Q: The target is a protein-tyrosine-phosphatase from Chlamydomonadales: MGHDSGELVAPELARVTPEVVAEVVKSGDKKTLIVDVRDPHEVAEGRIKDALNVPSSVFKSEDKSALDAVIKEQLAGAEQVVVHCHFSKVRGPTCARALNERLKALGLDSAPEVKVLAGGVAGFMDSFKADPAVAVLPEGGWNPAQK

The starting design is a 71-residue minibinder: DNAKYYYFLMLLRELERARAAGDAARALALRDEIDRYLDHIWDPFQRFKRESPGSELARETDAAMKDHLAQ

Predicted structure:
């Protein structure tokens, strides 16, 4: 029991597994972009290789100019964008929803599909911290302050 | 542990104060802090809500989370 463990933030957005993200990174597929919304100090503790770091404040600001610049300059040409935070429970899904809504508001003909990495970087590292092809870790390995 | 839900509610009151004061930078920083904290407590809270359906704290916290996330 507990199979339905509770509500999701942004349940309208599809979730993908760590295995899907690892395959994207290994293949070098640039049609799928990984966006990490954590603060830079969290990213320094360990990250998914090739992920773009776009801190969550960019997505939450009333002034959309920074988010629009990210869309135009960093997300151009993507077919999918997978957003994550540490656990992908709140920050990641919230930012993913904001991105999806902004893409719709901009009226782009070929906007990427926005998805969330289930379990966040923490879930990813549970499976992939030992694989330097997909995980970038500091000396000492994966030891995040937030567990 | 109920302390983490009271702490969340306290952070929301701080956010309300920052908004009332017109302090947009502090409000944005508090929203980021709240959402980081919620990321941590989300699963424990879903269990608490499910296991304690009569809890006033669970009901108050759930309503506050939903209101916050709707913004």
């Amino acid at each position: 029991m507990g199979h339905d463990s509770g509500e999701l933030v942004a349940p309208e957005l599809a979730r993908v597994t760590p295995e899907v993200v690892a395959e994207v990174v290994k293949s070098g597929d640039k049609k799928t972009l990984i966006v990490d919304v954590r603060d830079p100090h969290e990213v320094a503790e360990g990250r998914i290789k090739d992920a773009l770091n776009v801190p969550s404040s960019v997505f939450k600001s009333e002034d959309k100019s920074a988010l629009d610049a990210v869309i135009k300059e960093q997300l151009a040409g993507a077919e999918q964008v997978v957003v994550h935070c540490h656990f992908s429970k709140v920050r990641g899904p919230t930012c993913a929803r904001a991105l999806n809504e902004r893409l719709k508001a901009l009226g782009l003909d070929s906007a990427p599909e926005v998805k969330v990495l289930a379990g966040g970087v923490a879930g990813f590292m549970d499976s992939f911290k030992a694989d330097p092809a997909v995980a970038v870790l500091p000396e000492g390995g994966w030891n995040p302050a937030q567990k | 542990d109920n302390a983490k839900y009271y702490y969340f509610l306290m952070l929301l009151r701080e956010l309300e104060r920052a908004r009332a004061a017109g302090d947009a930078a502090r409000a944005l920083a508090l929203r980021d802090e709240i959402d980081r904290y919620l990321d941590h407590i989300w699963d424990p809270f879903q269990r608490f809500k499910r296991e304690s359906p009569g809890s006033e704290l669970a009901r108050e916290t759930d309503a506050a989370m939903k209101d916050h996330l709707a913004q």

How does it sit on the target?

A: Mostly through its second helix. Binder Asp32 and Asp35 pair with target Lys60, and binder Asp43 with target Lys89. The binder's Leu38, Asp39 and Trp42 gather around Val90 in a target loop. All structures and effects on binding described here are computed rather than measured.

Q: With that as the template, what about tryptophan in place of His40, which grazes target Phe87 and Gln146?

A: Predicted affinity increases, and this design becomes the template. Trp40 lies against target His86, Phe87, Ala145 and Gln146, so the larger ring probably covers surface that histidine hardly reaches.

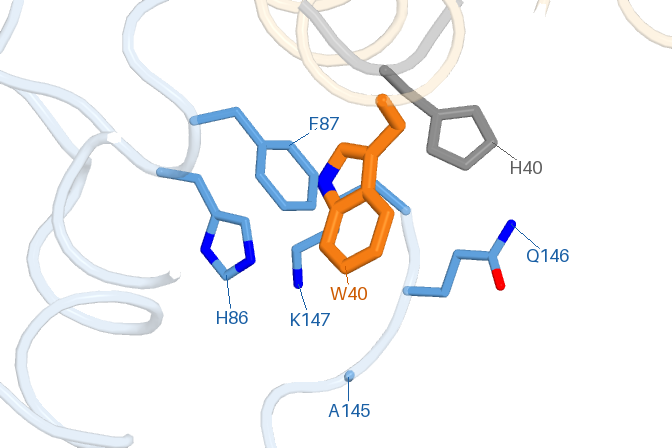
Tryptophan (orange) in place of His40 (gray), with target His86, Phe87, Ala145, Gln146 and Lys147 (blue). Throughout, dashed lines are the polar contacts of just the one model drawn; the text goes by what most predictions agree on, which may be fewer bonds.

Q: Binder Arg36 pairs with the target's Asp39 and touches its Arg91 and Lys147. What does isoleucine in its place do?

A: It is predicted to be neutral, so the template stands. Ile36 still touches target Arg91, which loses its salt bridge to binder Asp39. Relief of repulsion between the arginines may offset the lost pairings.

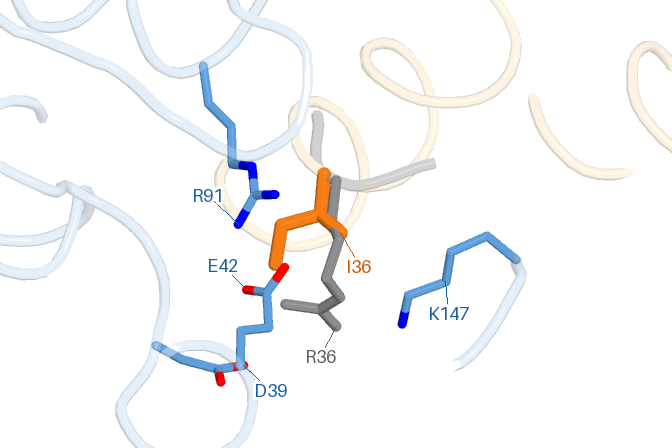
Isoleucine in place of Arg36, with target Asp39, Glu42, Arg91 and Lys147.

Q: And tyrosine in place of that same Arg36, with aspartate in place of Pro44, which has no lasting target contact?

A: The pair is expected to enhance affinity, and both enter the template. Tyr36 rests on target Glu42 and Arg91, while Asp44 stays off the interface. Replacing proline might steady the helix, but neither substitution can be credited alone.

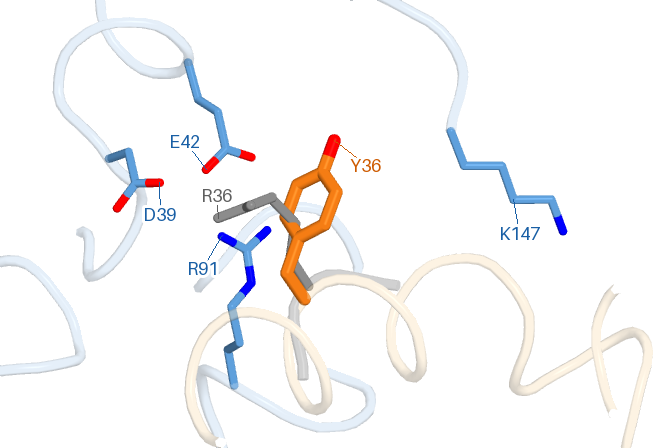
Tyrosine in place of Arg36, with target Asp39, Glu42, Arg91 and Lys147.

Q: What about valine in place of Thr61, off the interface in the binder's third helix?

A: Predicted affinity holds steady, and Thr61 stays. Valine does not engage the target either, which probably explains it.

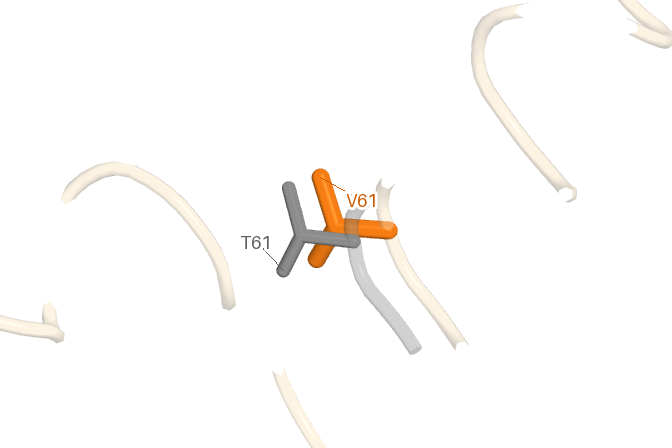
Valine in place of Thr61, with no target residue near enough to show.

Q: Binder Leu28 touches target Ser57, Lys60 and Ser61, while binder Asp39 bonds to the target's Val90 backbone and Arg91. What of aspartate in place of Leu28 and tyrosine in place of Asp39?

A: Together they are predicted to be strongly deleterious and are dropped. No reliable binding arrangement emerges. Losing the small carboxylate at the target loop is a plausible cause, though the two effects cannot be separated.

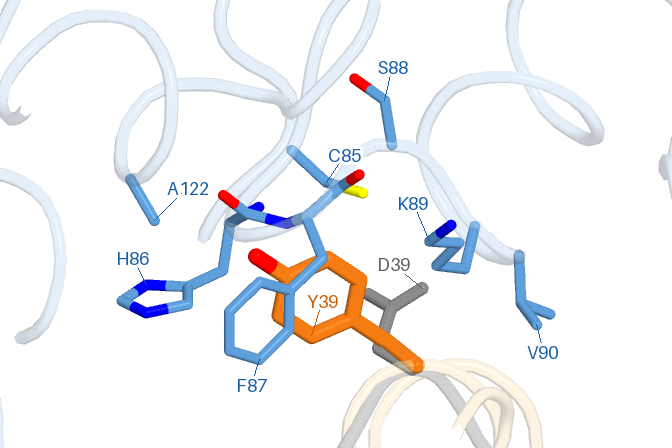
Tyrosine in place of binder Asp39, overlaid on the template's pose, with target Cys85 through Val90.

Q: And arginine in place of Asp67, a third-helix residue with no steady target partner?

A: This is predicted to be neutral and is not kept. Arginine finds no partner either, so the charge reversal probably goes unfelt.

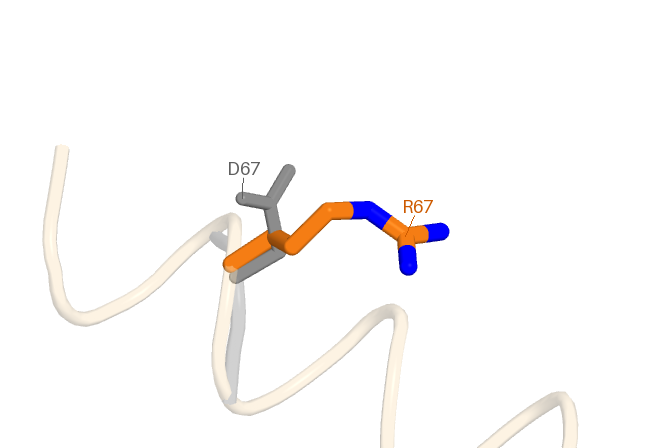
Arginine in place of Asp67, with no target residue near enough to show.

Q: What about glutamate in place of binder Asp39, the partner of target Val90 and Arg91?

A: Predicted affinity is about the same, and aspartate stays. Glutamate keeps the salt bridge and hydrogen-bonds to the backbone of target Phe87, Ser88 and Arg91. Backbone amides suit a negative group, and this loop seems to accept either length of acid.

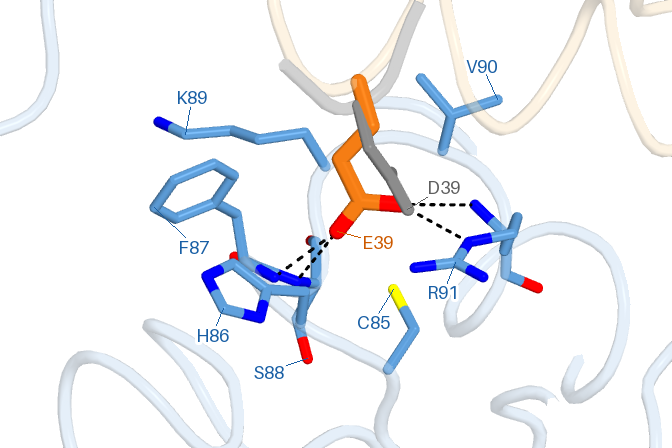
Glutamate in place of binder Asp39, with target Cys85 through Arg91.

Q: Binder Asp32 bonds to target Ser56 and Lys60. What about lysine in its place, plus tyrosine in place of the loop-binding Asp39?

A: Predicted affinity decreases sharply, and neither is kept. The binder cannot be placed with confidence. Lysine may repel target Lys60, and tyrosine may fit the loop poorly; either could be responsible.

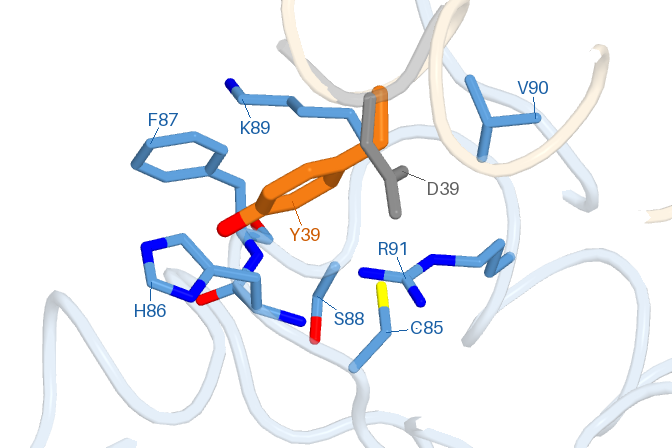
Tyrosine in place of binder Asp39, overlaid on the template's pose, with target Cys85 through Arg91.

Q: And just tyrosine in place of Asp32, beside target Ser56 and Lys60?

A: That is expected to reduce affinity, so Asp32 stays. Tyrosine hydrogen-bonds to target Glu42 and Arg91 instead, and binder Leu28 loses touch with target Lys60 and Ser61. The new bonds apparently do not repay the lost ones.

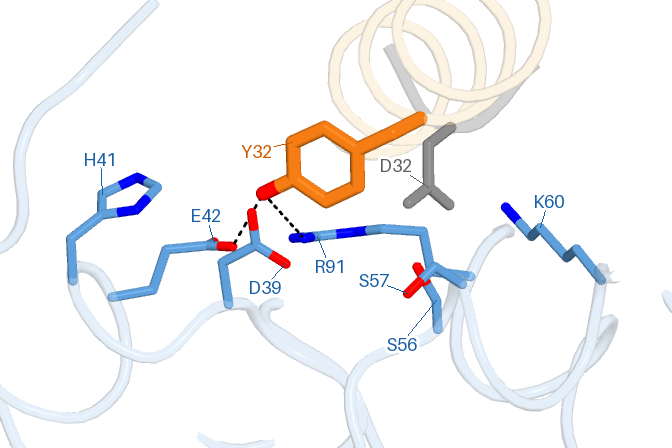
Tyrosine in place of Asp32, with target Glu42, Ser56, Lys60 and Arg91.

Q: Binder Tyr36 rests on target Glu42 and Arg91, and binder Leu69 brushes target Val9, Val90, Thr94 and Arg97. What of tryptophan in place of Tyr36 and lysine in place of Leu69?

A: The design is expected to reduce affinity greatly and is set aside. Trp36 touches target Arg91 and Lys147, and Lys69 touches target Val9. The bulkier ring or a charge near nonpolar surface could be at fault.

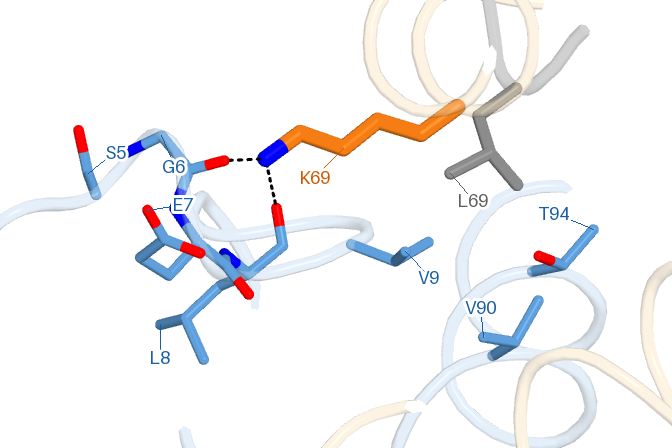
Lysine in place of Leu69, with target Ser5 through Val9, Val90 and Thr94.

Q: What about glutamate in place of Asp35, which pairs with target Lys60 and touches target Val90?

A: It is predicted to be neutral, leaving the template as it is. Glutamate preserves both contacts, which may be what matters, since an added hydrogen bond to target Thr94 brings no clear gain.

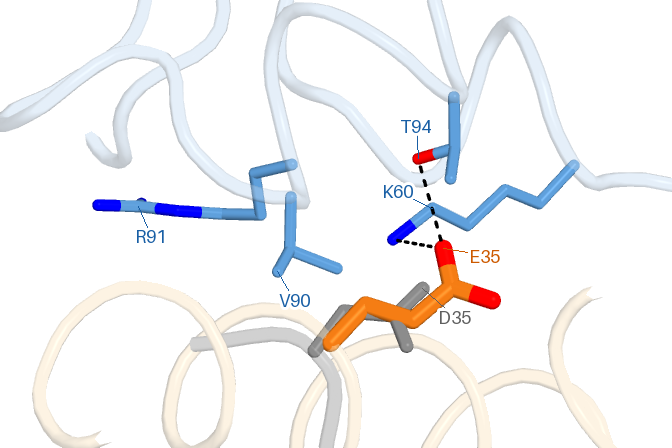
Glutamate in place of Asp35, with target Lys60, Val90, Arg91 and Thr94.

Q: And valine in place of binder Asp39, which holds the target's Val90 backbone and Arg91?

A: Predicted affinity decreases steeply, so aspartate remains. No dependable pose is found. Valine's side chain offers neither charge nor hydrogen bonds, and this lone substitution suggests the carboxylate anchors the binder.

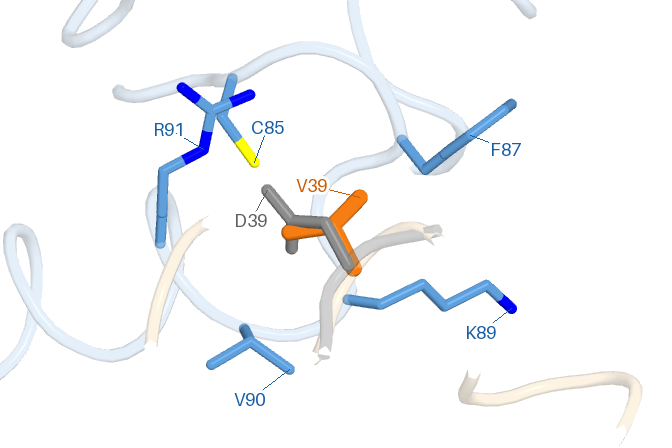
Valine in place of binder Asp39, overlaid on the template's pose, with target Cys85, Phe87 and Lys89 through Arg91.

Q: What does alanine in place of Tyr36 do, given the ring's contacts with target Glu42 and Arg91?

A: Predicted affinity barely moves, and tyrosine stays. Alanine still touches target Arg91, though that residue's salt bridge to binder Asp39 goes. The ring seems to contribute little in this template.

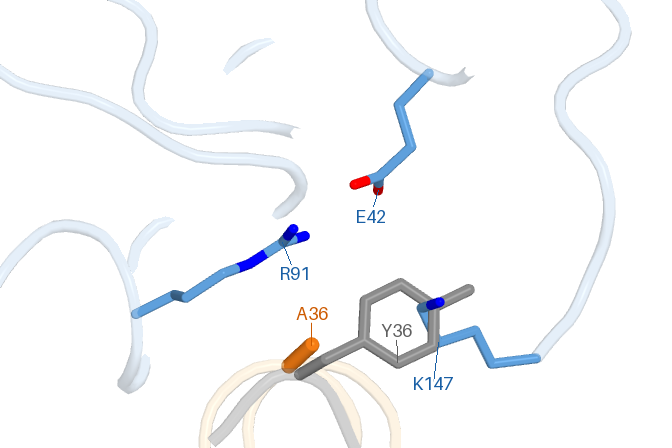
Alanine in place of Tyr36, with target Glu42, Arg91 and Lys147.

Q: Binder Tyr36 and Asp39 both contact target Arg91. What about leucine in place of Tyr36 with asparagine in place of Asp39?

A: The combination is predicted to be highly deleterious and is discarded. Its placement on the target is uncertain. Since position 36 tolerates isoleucine and alanine, the lost charge at binder position 39 is the likelier cause, though it is not isolated here.

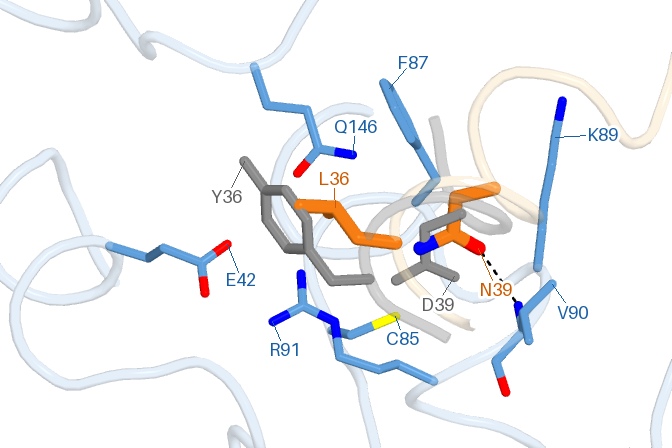
Leucine in place of Tyr36 and asparagine in place of binder Asp39, with target Glu42, Phe87, Val90 and Arg91.

Q: And valine in place of Leu38, which leans on target Val90?

A: Predicted affinity decreases greatly, so leucine is retained. Valine still touches target Val90, and the contacts do not explain the loss. Its shorter reach or weaker helix preference might.

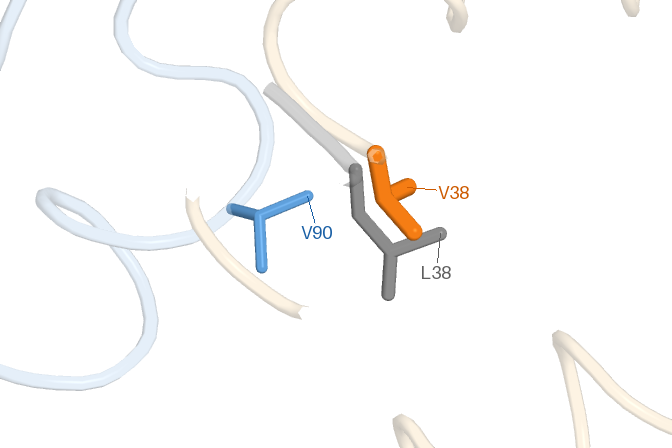
Valine in place of Leu38, with target Val90.

Q: What about arginine in place of Leu28, which lies against target Ser57, Lys60 and Ser61?

A: It is predicted to be neutral and is not adopted. Arginine makes no lasting target contact, and binder Asp32 loses its bond to target Ser56, suggesting these contacts are dispensable.

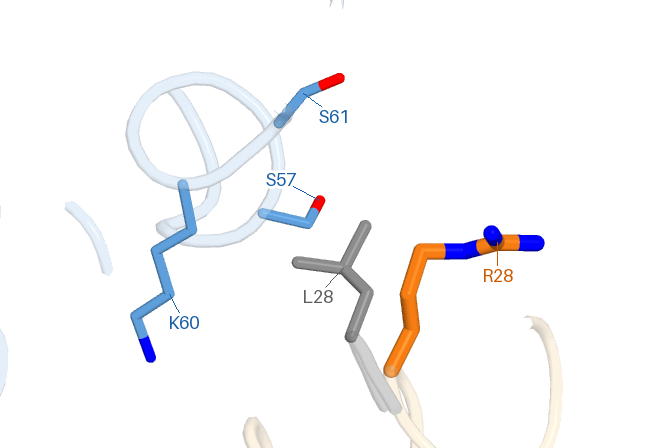
Arginine in place of Leu28, with target Ser57, Lys60 and Ser61.

Q: And histidine in place of Tyr37, which has no steady hold on the target?

A: This is predicted to be beneficial and joins the template. His37 only grazes target Gln146, but binder Tyr36 now touches that residue and hydrogen-bonds to the target's Lys147 backbone, while binder Trp40 trades target Lys147 for Ala145. The gain may come through these neighbors.

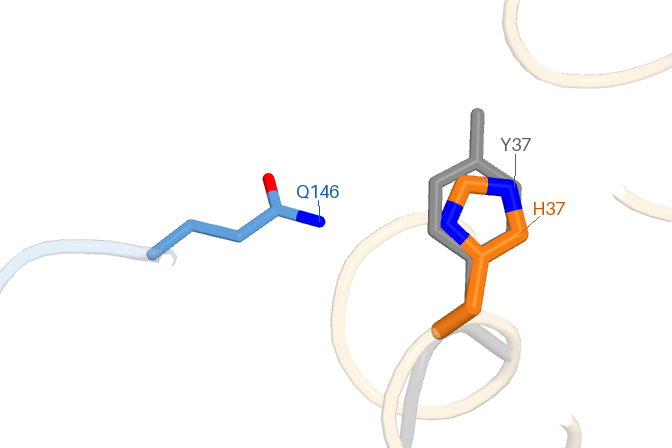
Histidine in place of Tyr37, with target Gln146.

Q: What of valine in place of Trp40, which covers target His86, Phe87, Ala145 and Gln146?

A: It is expected to reduce affinity severely, so tryptophan stays. Valine reaches only target Gln146, and binder Tyr36 loses its backbone bond. A small side chain apparently cannot span both target loops.

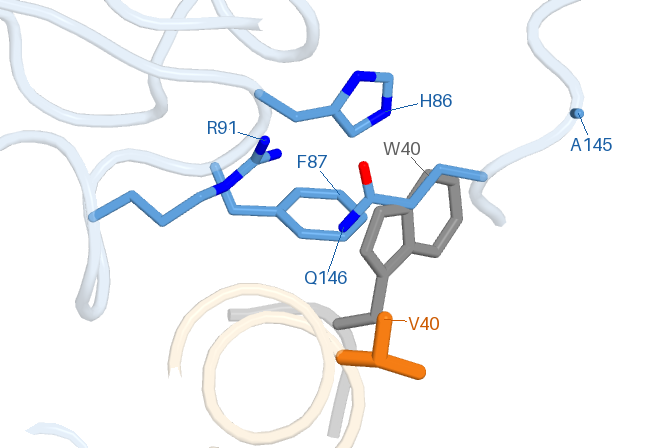
Valine in place of Trp40, with target His86, Phe87, Arg91, Ala145 and Gln146.

Q: Which design is best overall?

A: The one with tyrosine in place of Arg36, histidine in place of Tyr37, tryptophan in place of His40 and aspartate in place of Pro44. Its predicted affinity is far above the starting design's, and its interface is modelled with confidence.

Its sequence is: DNAKYYYFLMLLRELERARAAGDAARALALRDEIDYHLDWIWDDFQRFKRESPGSELARETDAAMKDHLAQ

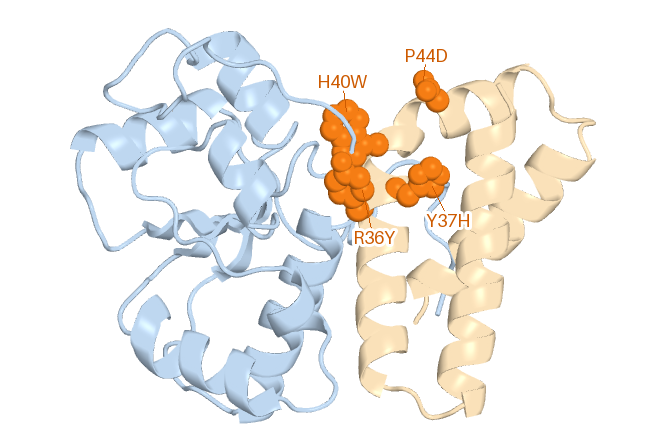
The final complex, with the target pale blue, the binder pale orange and the substituted side chains as orange spheres.

Q: What does this target want from a binder?

A: The predictions favor a helix that presents aspartate or glutamate at position 39 to the backbone of the target loop around Phe87 and Val90. Beside it, they favor tryptophan at 40 to span target Phe87 and Gln146, and leucine at 38 against target Val90. Acids at binder positions 32 and 35 suit target Lys60, and histidine at 37 seems to help indirectly. Binder positions 28, 36, 61 and 67 tolerate the single substitutions tried.

The predictions argue against removing the binder's carboxylate at 39 or 32, shrinking Leu38 or Trp40 to valine, and combining tryptophan at 36 with lysine at 69.